Interviewer: The target is a nucleotidyltransferase family protein from Catalimonadaceae: MSAPEQNAIIILAAGSSSRMGQPKQLLPFEGKTLLQRAAEEALKANTAEVWVVLGCNAEKIRGSAEKLPVKIVINSDWASGMGSSIRTGVHAALKSNASLEGICIMLTDQPYVNAKHLEKLIRTHSSTYKPLIASEYKGILGVPAYFHHTYFSALLQLKADQGARKLILKNQQDVTGIAFPQGITDIDTPEDYHLLKRQHNFT

The starting nanobody, numbered sequentially like the target, is: EVQLVESGGGLVQPGGSLRLSCAASGGTISNYVMGWFRQAPGKEREFVAAIVTYDGETAYADSVKGRFTISADNSKNTAYLQMNSLKPEDTAVYYCAKYNDWYIDDWGQGTLVTVSS

Predicted structure:
Amino acid sequence: MSAPEQNAIIILAAGSSSRMGQPKQLLPFEGKTLLQRAAEEALKANTAEVWVVLGCNAEKIRGSAEKLPVKIVINSDWASGMGSSIRTGVHAALKSNASLEGICIMLTDQPYVNAKHLEKLIRTHSSTYKPLIASEYKGILGVPAYFHHTYFSALLQLKADQGARKLILKNQQDVTGIAFPQGITDIDTPEDYHLLKRQHNFT
Amino acid sequence: EVQLVESGGGLVQPGGSLRLSCAASGGTISNYVMGWFRQAPGKEREFVAAIVTYDGETAYADSVKGRFTISADNSKNTAYLQMNSLKPEDTAVYYCAKYNDWYIDDWGQGTLVTVSS
Repeated sequence: MSAPEQNAIIILAAGSSSRMGQPKQLLPFEGKTLLQRAAEEALKANTAEVWVVLGCNAEKIRGSAEKLPVKIVINSDWASGMGSSIRTGVHAALKSNASLEGICIMLTDQPYVNAKHLEKLIRTHSSTYKPLIASEYKGILGVPAYFHHTYFSALLQLKADQGARKLILKNQQDVTGIAFPQGITDIDTPEDYHLLKRQHNFT
Repeated sequence: EVQLVESGGGLVQPGGSLRLSCAASGGTISNYVMGWFRQAPGKEREFVAAIVTYDGETAYADSVKGRFTISADNSKNTAYLQMNSLKPEDTAVYYCAKYNDWYIDDWGQGTLVTVSS
């Protein structure tokens, strides 16, 4: 029987921020960077370990997360695609704790992802034993998503240009969707960020 | 829509050099990541090099480090790949790519590079 702390959260923060023109991980959000906000929500989700995968702009971004109780791994192969960052994060988490029950994968650019939702993804597996628990927004299944250890090999075999959503869509018979309409909001462009600022009345 | 047009491919002897160009139209490269990928016969497309045009950070596949140099000229809306010390295993169709954060949304048509004696 696994303890609740046998799950990890992996925050993928290795993306290039193409279209934004600056590292979006460092964009301010309510007195913190987007990365700090994501890490703090992941830490509140009451799981064992939180990993941050850096890549593009890693040295510029590292300082934003260094003082938080998260573990950092750098993917020097970030430019080959998201799959390489997923493999790096999963490999690091398993090297640290070979007994993980599951891994939840999330990004930094969905500003409304919170600890309550992350906990719900993990608890849905624990209560139903469904091996893939995905977020559902506007008919889309995606991240944040929980992967039971029976899917770790598949995560580690992702091709560089594939993401976690590929596994979700390929294995829909194993997926439970958790409604999260706010998950449709992601920050990809300066216009997205300006809208976020207006909605939250900050600079 | 963004169009990416590669040029500069051709036949070259081992040890030789080529410079590939990727001219973009219908959109700017200046806030994006631009990359080069290649596909040899019977193999999957593989990453070669990328440049972050807004700050100049570069990344290279291990197989090309020290031999290839990626660059970009934002004023000409063009990315370049300088290929030196070419080897027969560099023979491939080279594709220019424009990233969408983690993924590639825009590909060029490719330019063939053949390295043979």

Designer: Every structure and binding outcome here is computed rather than measured.

Interviewer: The first step combines Y54H and E57D in the binder's CDR2 with D101E and Y103W in CDR3. What do the original residues touch?

Designer: On the target, Tyr54 contacts Ser16, Gly21, Gln22 and Asn57; Glu57 hydrogen-bonds to Asn57's backbone; Asp101 engages Ser16, Ser17 and Lys24; and Tyr103 rests on Met82. The variant comes out far behind in the prediction. No reliable binding mode emerges, and no single substitution can be blamed.

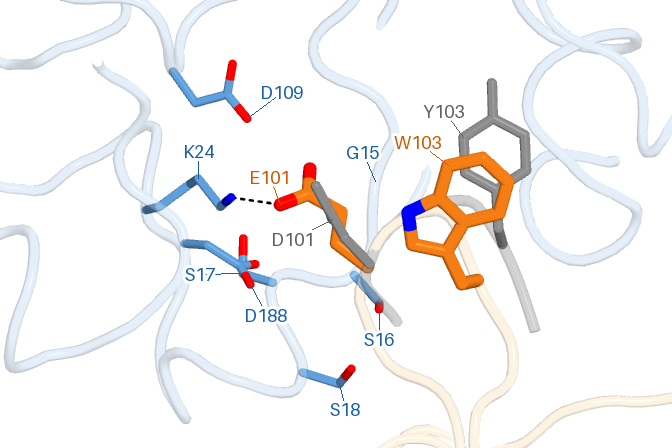
D101E and Y103W with target Ser16, Ser17 and Lys24, showing old side chains in gray, new ones in orange and target residues in blue. Each close-up shows one of several predicted models, with close polar atoms joined by dashes; the text counts only contacts that most of the models share.

Interviewer: What about Y32N, Y54V, A59W and D101Q?

Designer: Besides changing positions 54 and 101 again, this replaces CDR1's Tyr32, lying against target Ser18 and Arg19, and CDR2's Ala59, against target Trp78. It underperforms badly in silico, with no dependable placement. Losing the salt bridge to target Lys24 may contribute.

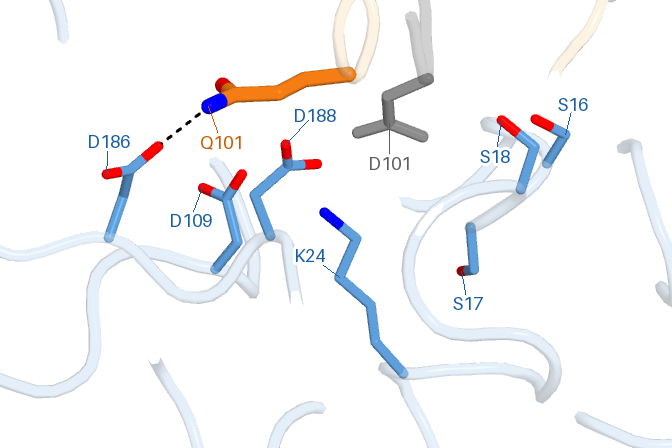
D101Q with target Ser16, Ser17 and Lys24.

Interviewer: And E57F alone, replacing the hydrogen-bond partner of target Asn57's backbone?

Designer: That is a much poorer predicted binder, and its position on the target is uncertain. A rigid aromatic ring may not fit there.

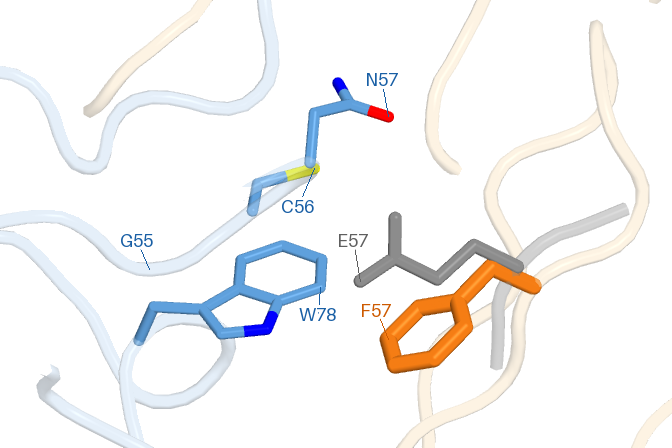
E57F with target Cys56, Asn57 and Trp78.

Interviewer: V33A trims a CDR1 residue that sits against target Ser16 and Ser18. What happens?

Designer: It comes out ahead in the prediction and becomes the incumbent. Ala33 gives up that packing but keeps its backbone hydrogen bond to Ser18, while binder Glu57 gains contact with target Cys56. Perhaps the branched valine crowds the target's serine-rich loop.

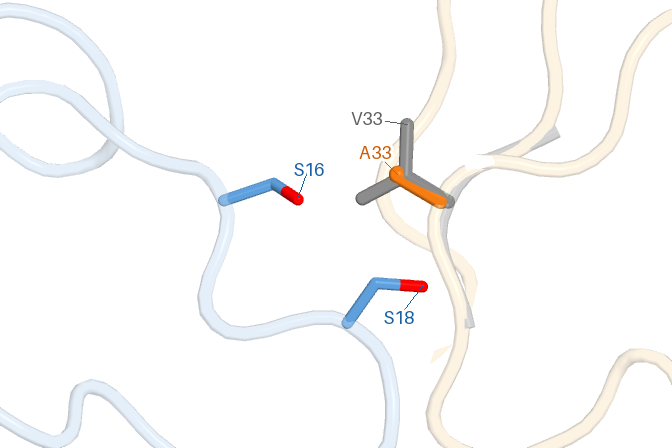
V33A with target Ser16 and Ser18.

Interviewer: D55N, in CDR2, removes a salt bridge to target Lys60. How does it fare?

Designer: It outperforms the incumbent in silico and is carried forward. Asn55 hydrogen-bonds to target Asn57, and binder Tyr32 packs against target Ser18. Exposed salt bridges often contribute little, so a neutral amide, which can both donate and accept hydrogen bonds, may serve better.

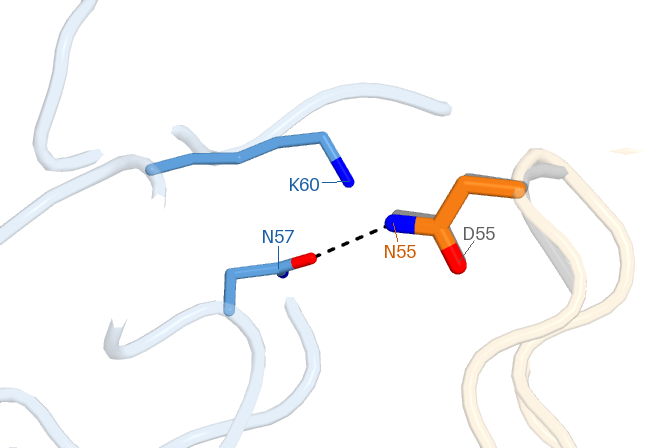
D55N with target Asn57 and Lys60.

Interviewer: Next come A33V and three CDR3 substitutions: N100R, W102S and I104P.

Designer: Ala33 bonds to target Ser18 and Asn100 to target Arg19. Trp102 nestles among target Leu12, Ala13, Ala14, Gly15, Met82 and Ser85, while Ile104 has no lasting contact. The prediction puts this variant far behind. Ser102 only grazes the pocket, and Arg100 brings like charge near Arg19. Emptying a largely nonpolar pocket is a plausible cost, though not an isolated one.

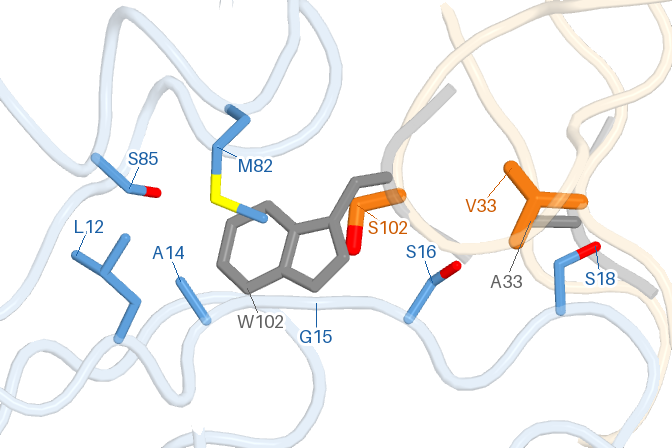
W102S and A33V with target Leu12, Ser18 and Met82.

Interviewer: What does A50S do, at a CDR2 position that just brushes target Ala79?

Designer: It makes a far poorer predicted binder. Ser50 lightly touches target Trp78 and Ala79, and binder Ala59 loses its packing on Trp78. The space may be too tight even for an added hydroxyl.

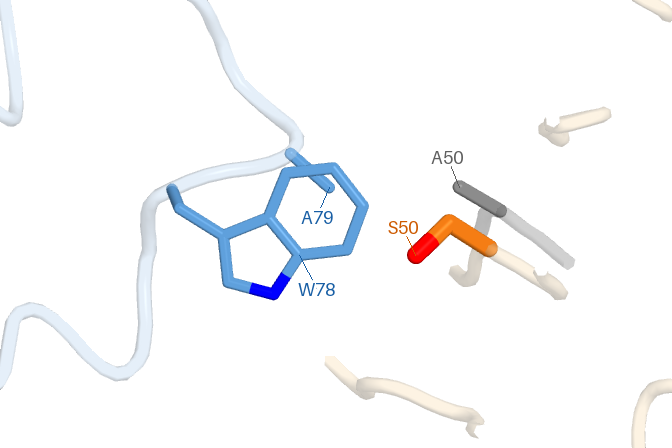
A50S with target Trp78 and Ala79.

Interviewer: Now take N31S, Y32D, N100R and W102M.

Designer: In CDR1, Asn31 touches target Arg19 and Gly21, and Tyr32 touches Ser18 and Arg19. Asn100 still bonds to Arg19, and Trp102 occupies the pocket. This combination is a better predicted binder and becomes the incumbent.

Ser31 makes backbone hydrogen bonds with both Arg19 and Gly21, and Asp32 bonds to Arg19's backbone. Arg100 packs on target Arg19 and Asp188, despite sharing the former's charge. Met102 keeps much of the pocket packing and adds a backbone bond to target Met82. Binder Asp101 also gains contacts. Flexible methionine and a slimmer CDR1 may let the backbones meet more closely, but the credit belongs to the set.

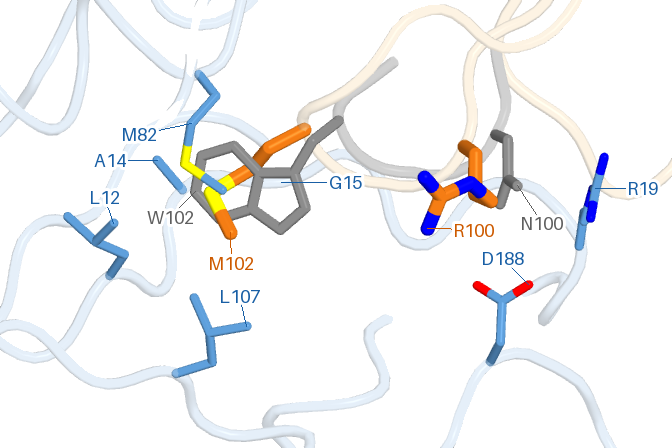
W102M and N100R with target Leu12, Arg19, Met82 and Asp188.

Interviewer: Binder Glu57 now touches target Cys56 as well as Asn57. What about E57L?

Designer: It comes out about level in the prediction, so the incumbent stays. Leu57 trades the hydrogen bond for packing on Asn57, and framework Phe37 reaches target Ser80. The charge seems dispensable, which suggests that phenylalanine's problem is size or shape.

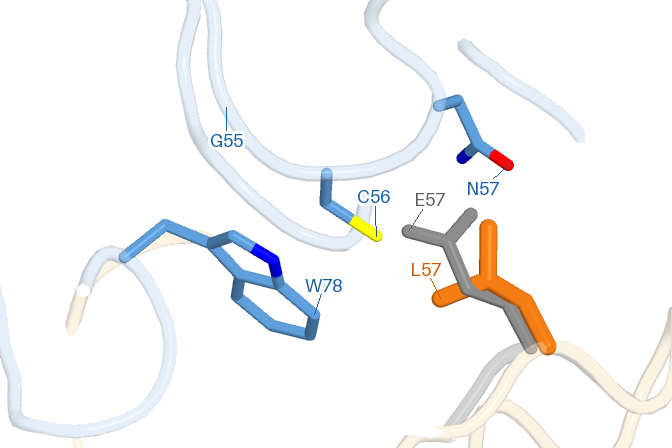
E57L with target Cys56 and Asn57.

Interviewer: Another step brings D32N, Y99F, Y103I and D105S.

Designer: Asp32 and CDR3's Asp105 both engage target Arg19. Tyr99 bonds to target Ser18 and to the backbone of Ala79, on which it also packs, and Tyr103 leans on Met82. The variant underperforms heavily in silico. Phe99 cannot bond to Ala79, positions 103 and 105 disengage, Asn32 only skims Ser18, and binder Ser31 loses its backbone bonds. Removing two acids near an arginine probably adds to the cost.

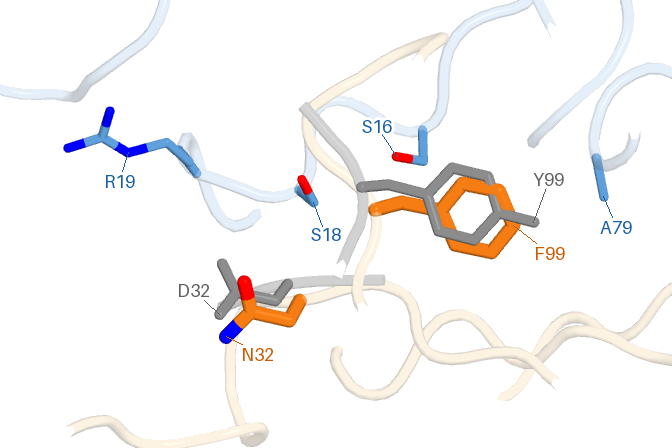
Y99F and D32N with target Ser18, Arg19 and Ala79.

Interviewer: Suppose S31N, D32Y and A33V restore the original CDR1, alongside Y54W.

Designer: The CDR1 trio bonds to target Ser18, Arg19 and Gly21, while Tyr54 bonds to target Ser16 and Asn57. The result falls far behind in the prediction. CDR1 resumes its original contacts, and Trp54 packs on target Gly21, Gln22 and Pro23 without either of tyrosine's hydrogen bonds. Extra packing apparently does not offset the combined losses.

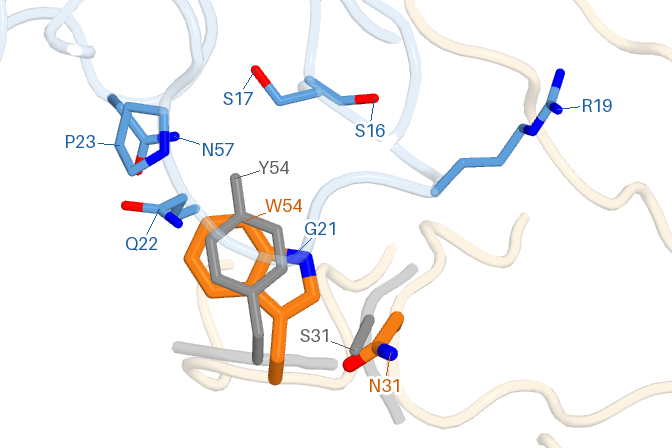
Y54W and S31N with target Ser16, Arg19, Gly21 and Asn57.

Interviewer: How about S31E, Y54H, K98W and Y99L?

Designer: Ser31, Tyr54 and Tyr99 all hydrogen-bond to the target loop running from Ser16 to Gly21, and CDR3's Lys98 sits near the like-charged target Arg19. This is a much poorer predicted binder, with no trustworthy complex to inspect. Replacing both tyrosines may remove too much support.

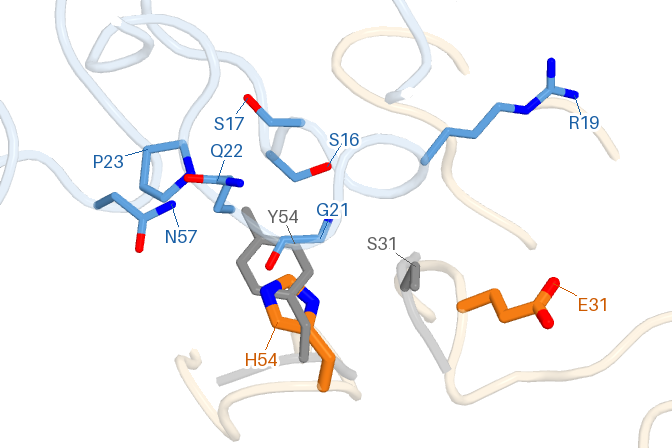
Y54H and S31E with target Ser16, Arg19, Gly21 and Asn57.

Interviewer: Binder Tyr99 links target Ser18 and Ala79. What does Y99V do by itself?

Designer: In silico, it underperforms by a wide margin. Val99 still packs on Ala79 but makes neither hydrogen bond. New contacts appear around target Trp78, while binder Ser31 and Asp32 lose their bonds to the target loop. Tyrosine may hold the binder in register with both patches.

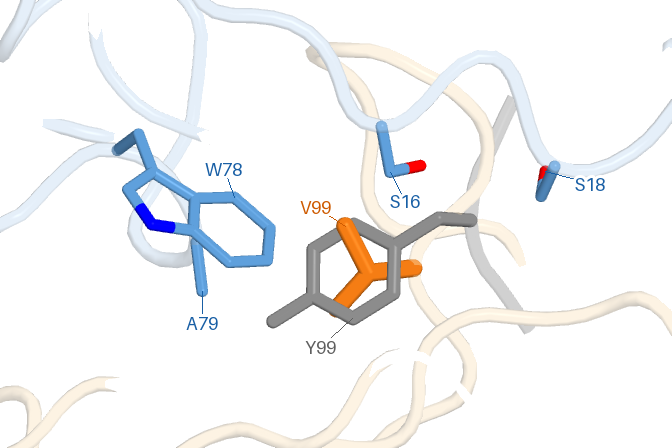
Y99V with target Ser18, Trp78 and Ala79.

Interviewer: And A50L, at the alanine that lightly touches target Ala79?

Designer: It lands far behind in the prediction, with no credible docked arrangement. Since polar serine and nonpolar leucine both do poorly, limited room is the simplest inference.

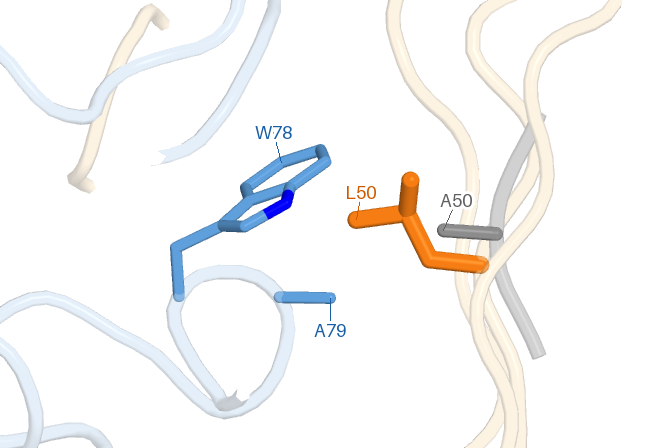
A50L with target Trp78 and Ala79.

Interviewer: What follows from Y54F, N55D, R100Y and D101N?

Designer: Tyr54 and Asn55 bond to target Asn57, Arg100 lies against target Arg19 and Asp188, and Asp101 pairs with target Lys24. The variant is a far poorer predicted binder. Phe54 packs without hydrogen bonds, Asp55 returns to target Lys60, Tyr100 hardly reaches the target, and Asn101 lacks the salt bridge. CDR1's bonds shift to target Ser17 and Ser18. Hydroxyl and charge may matter even where shape is preserved, though their effects are mixed here.

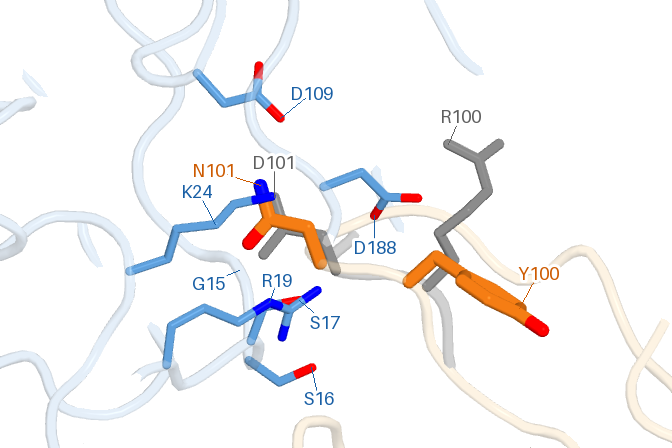
D101N and R100Y with target Ser16, Arg19, Lys24 and Asp188.

Interviewer: Y99Q puts an amide in place of the tyrosine that touches target Ser18 and Ala79. What is the result?

Designer: It underperforms the incumbent sharply in silico. Gln99 keeps both hydrogen bonds but loses the packing on Ala79, and binder Ser31, Asp32 and Ala33 each lose a bond. Valine offers only the packing and glutamine only the bonds, so the site seems to need both.

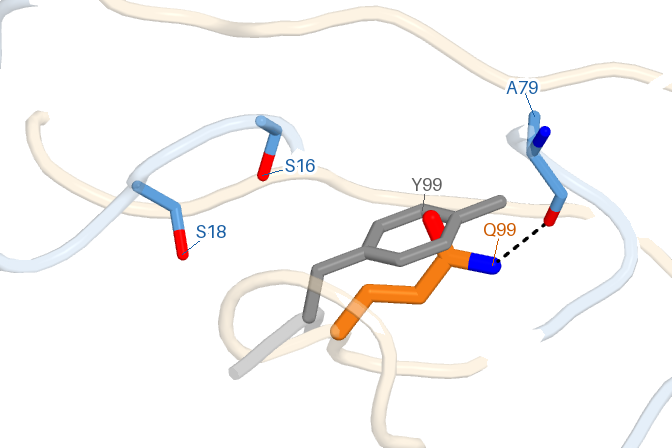
Y99Q with target Ser18 and Ala79.

Interviewer: Then there are Y99A, R100Y, M102W and Y103H, all in CDR3.

Designer: The old residues cover target Ser18, Ala79, Arg19, Asp188 and the pocket by Met82. This variant comes out far behind in the prediction, without a reliable placement. Losing Tyr99 could be enough, judging by the single substitutions there.

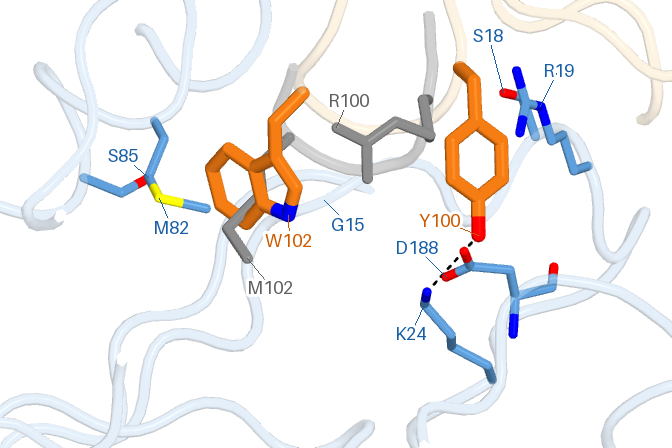
M102W and R100Y with target Arg19, Met82 and Asp188.

Interviewer: Which design is best overall?

Designer: The incumbent carrying N31S, Y32D, V33A, D55N, N100R and W102M. It is a far better predicted binder than the start, with a confidently modelled interface: EVQLVESGGGLVQPGGSLRLSCAASGGTISSDAMGWFRQAPGKEREFVAAIVTYNGETAYADSVKGRFTISADNSKNTAYLQMNSLKPEDTAVYYCAKYRDMYIDDWGQGTLVTVSS

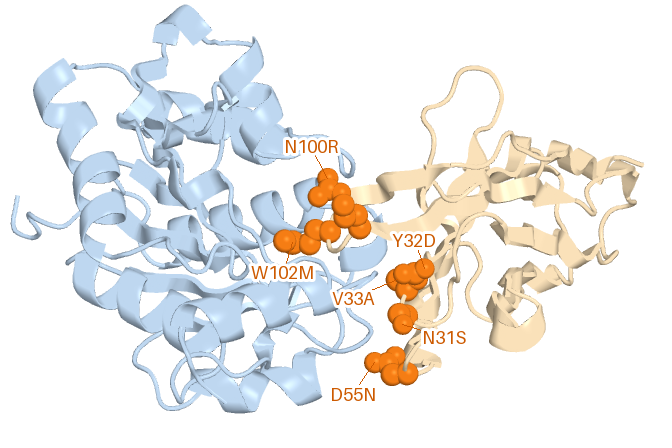
The whole final complex, with the target pale blue, the binder pale orange and side chains that differ from the start as orange spheres.

Interviewer: So what does this target want from a binder?

Designer: The predictions favor hydrogen bonding along the target's Ser16 to Gly21 loop, supplied partly by small residues at binder positions 31 to 33. They favor tyrosine at binder position 99, combining packing and hydrogen bonding at target Ala79, and a neutral amide at 55 facing target Asn57. Binder position 57 accepts glutamate or leucine.

With less certainty, because these changes come in groups, they favor binder Tyr54 with its hydroxyl, Asp101 against target Lys24, Asp32 and Asp105 near target Arg19, Tyr103 on target Met82, and a sizeable nonpolar residue such as methionine at 102, in the pocket by target Leu12.

On the binder, they argue against enlarging Ala50, putting phenylalanine at 57 or replacing Tyr99, and probably against shrinking the side chain at 102 until the pocket is left empty.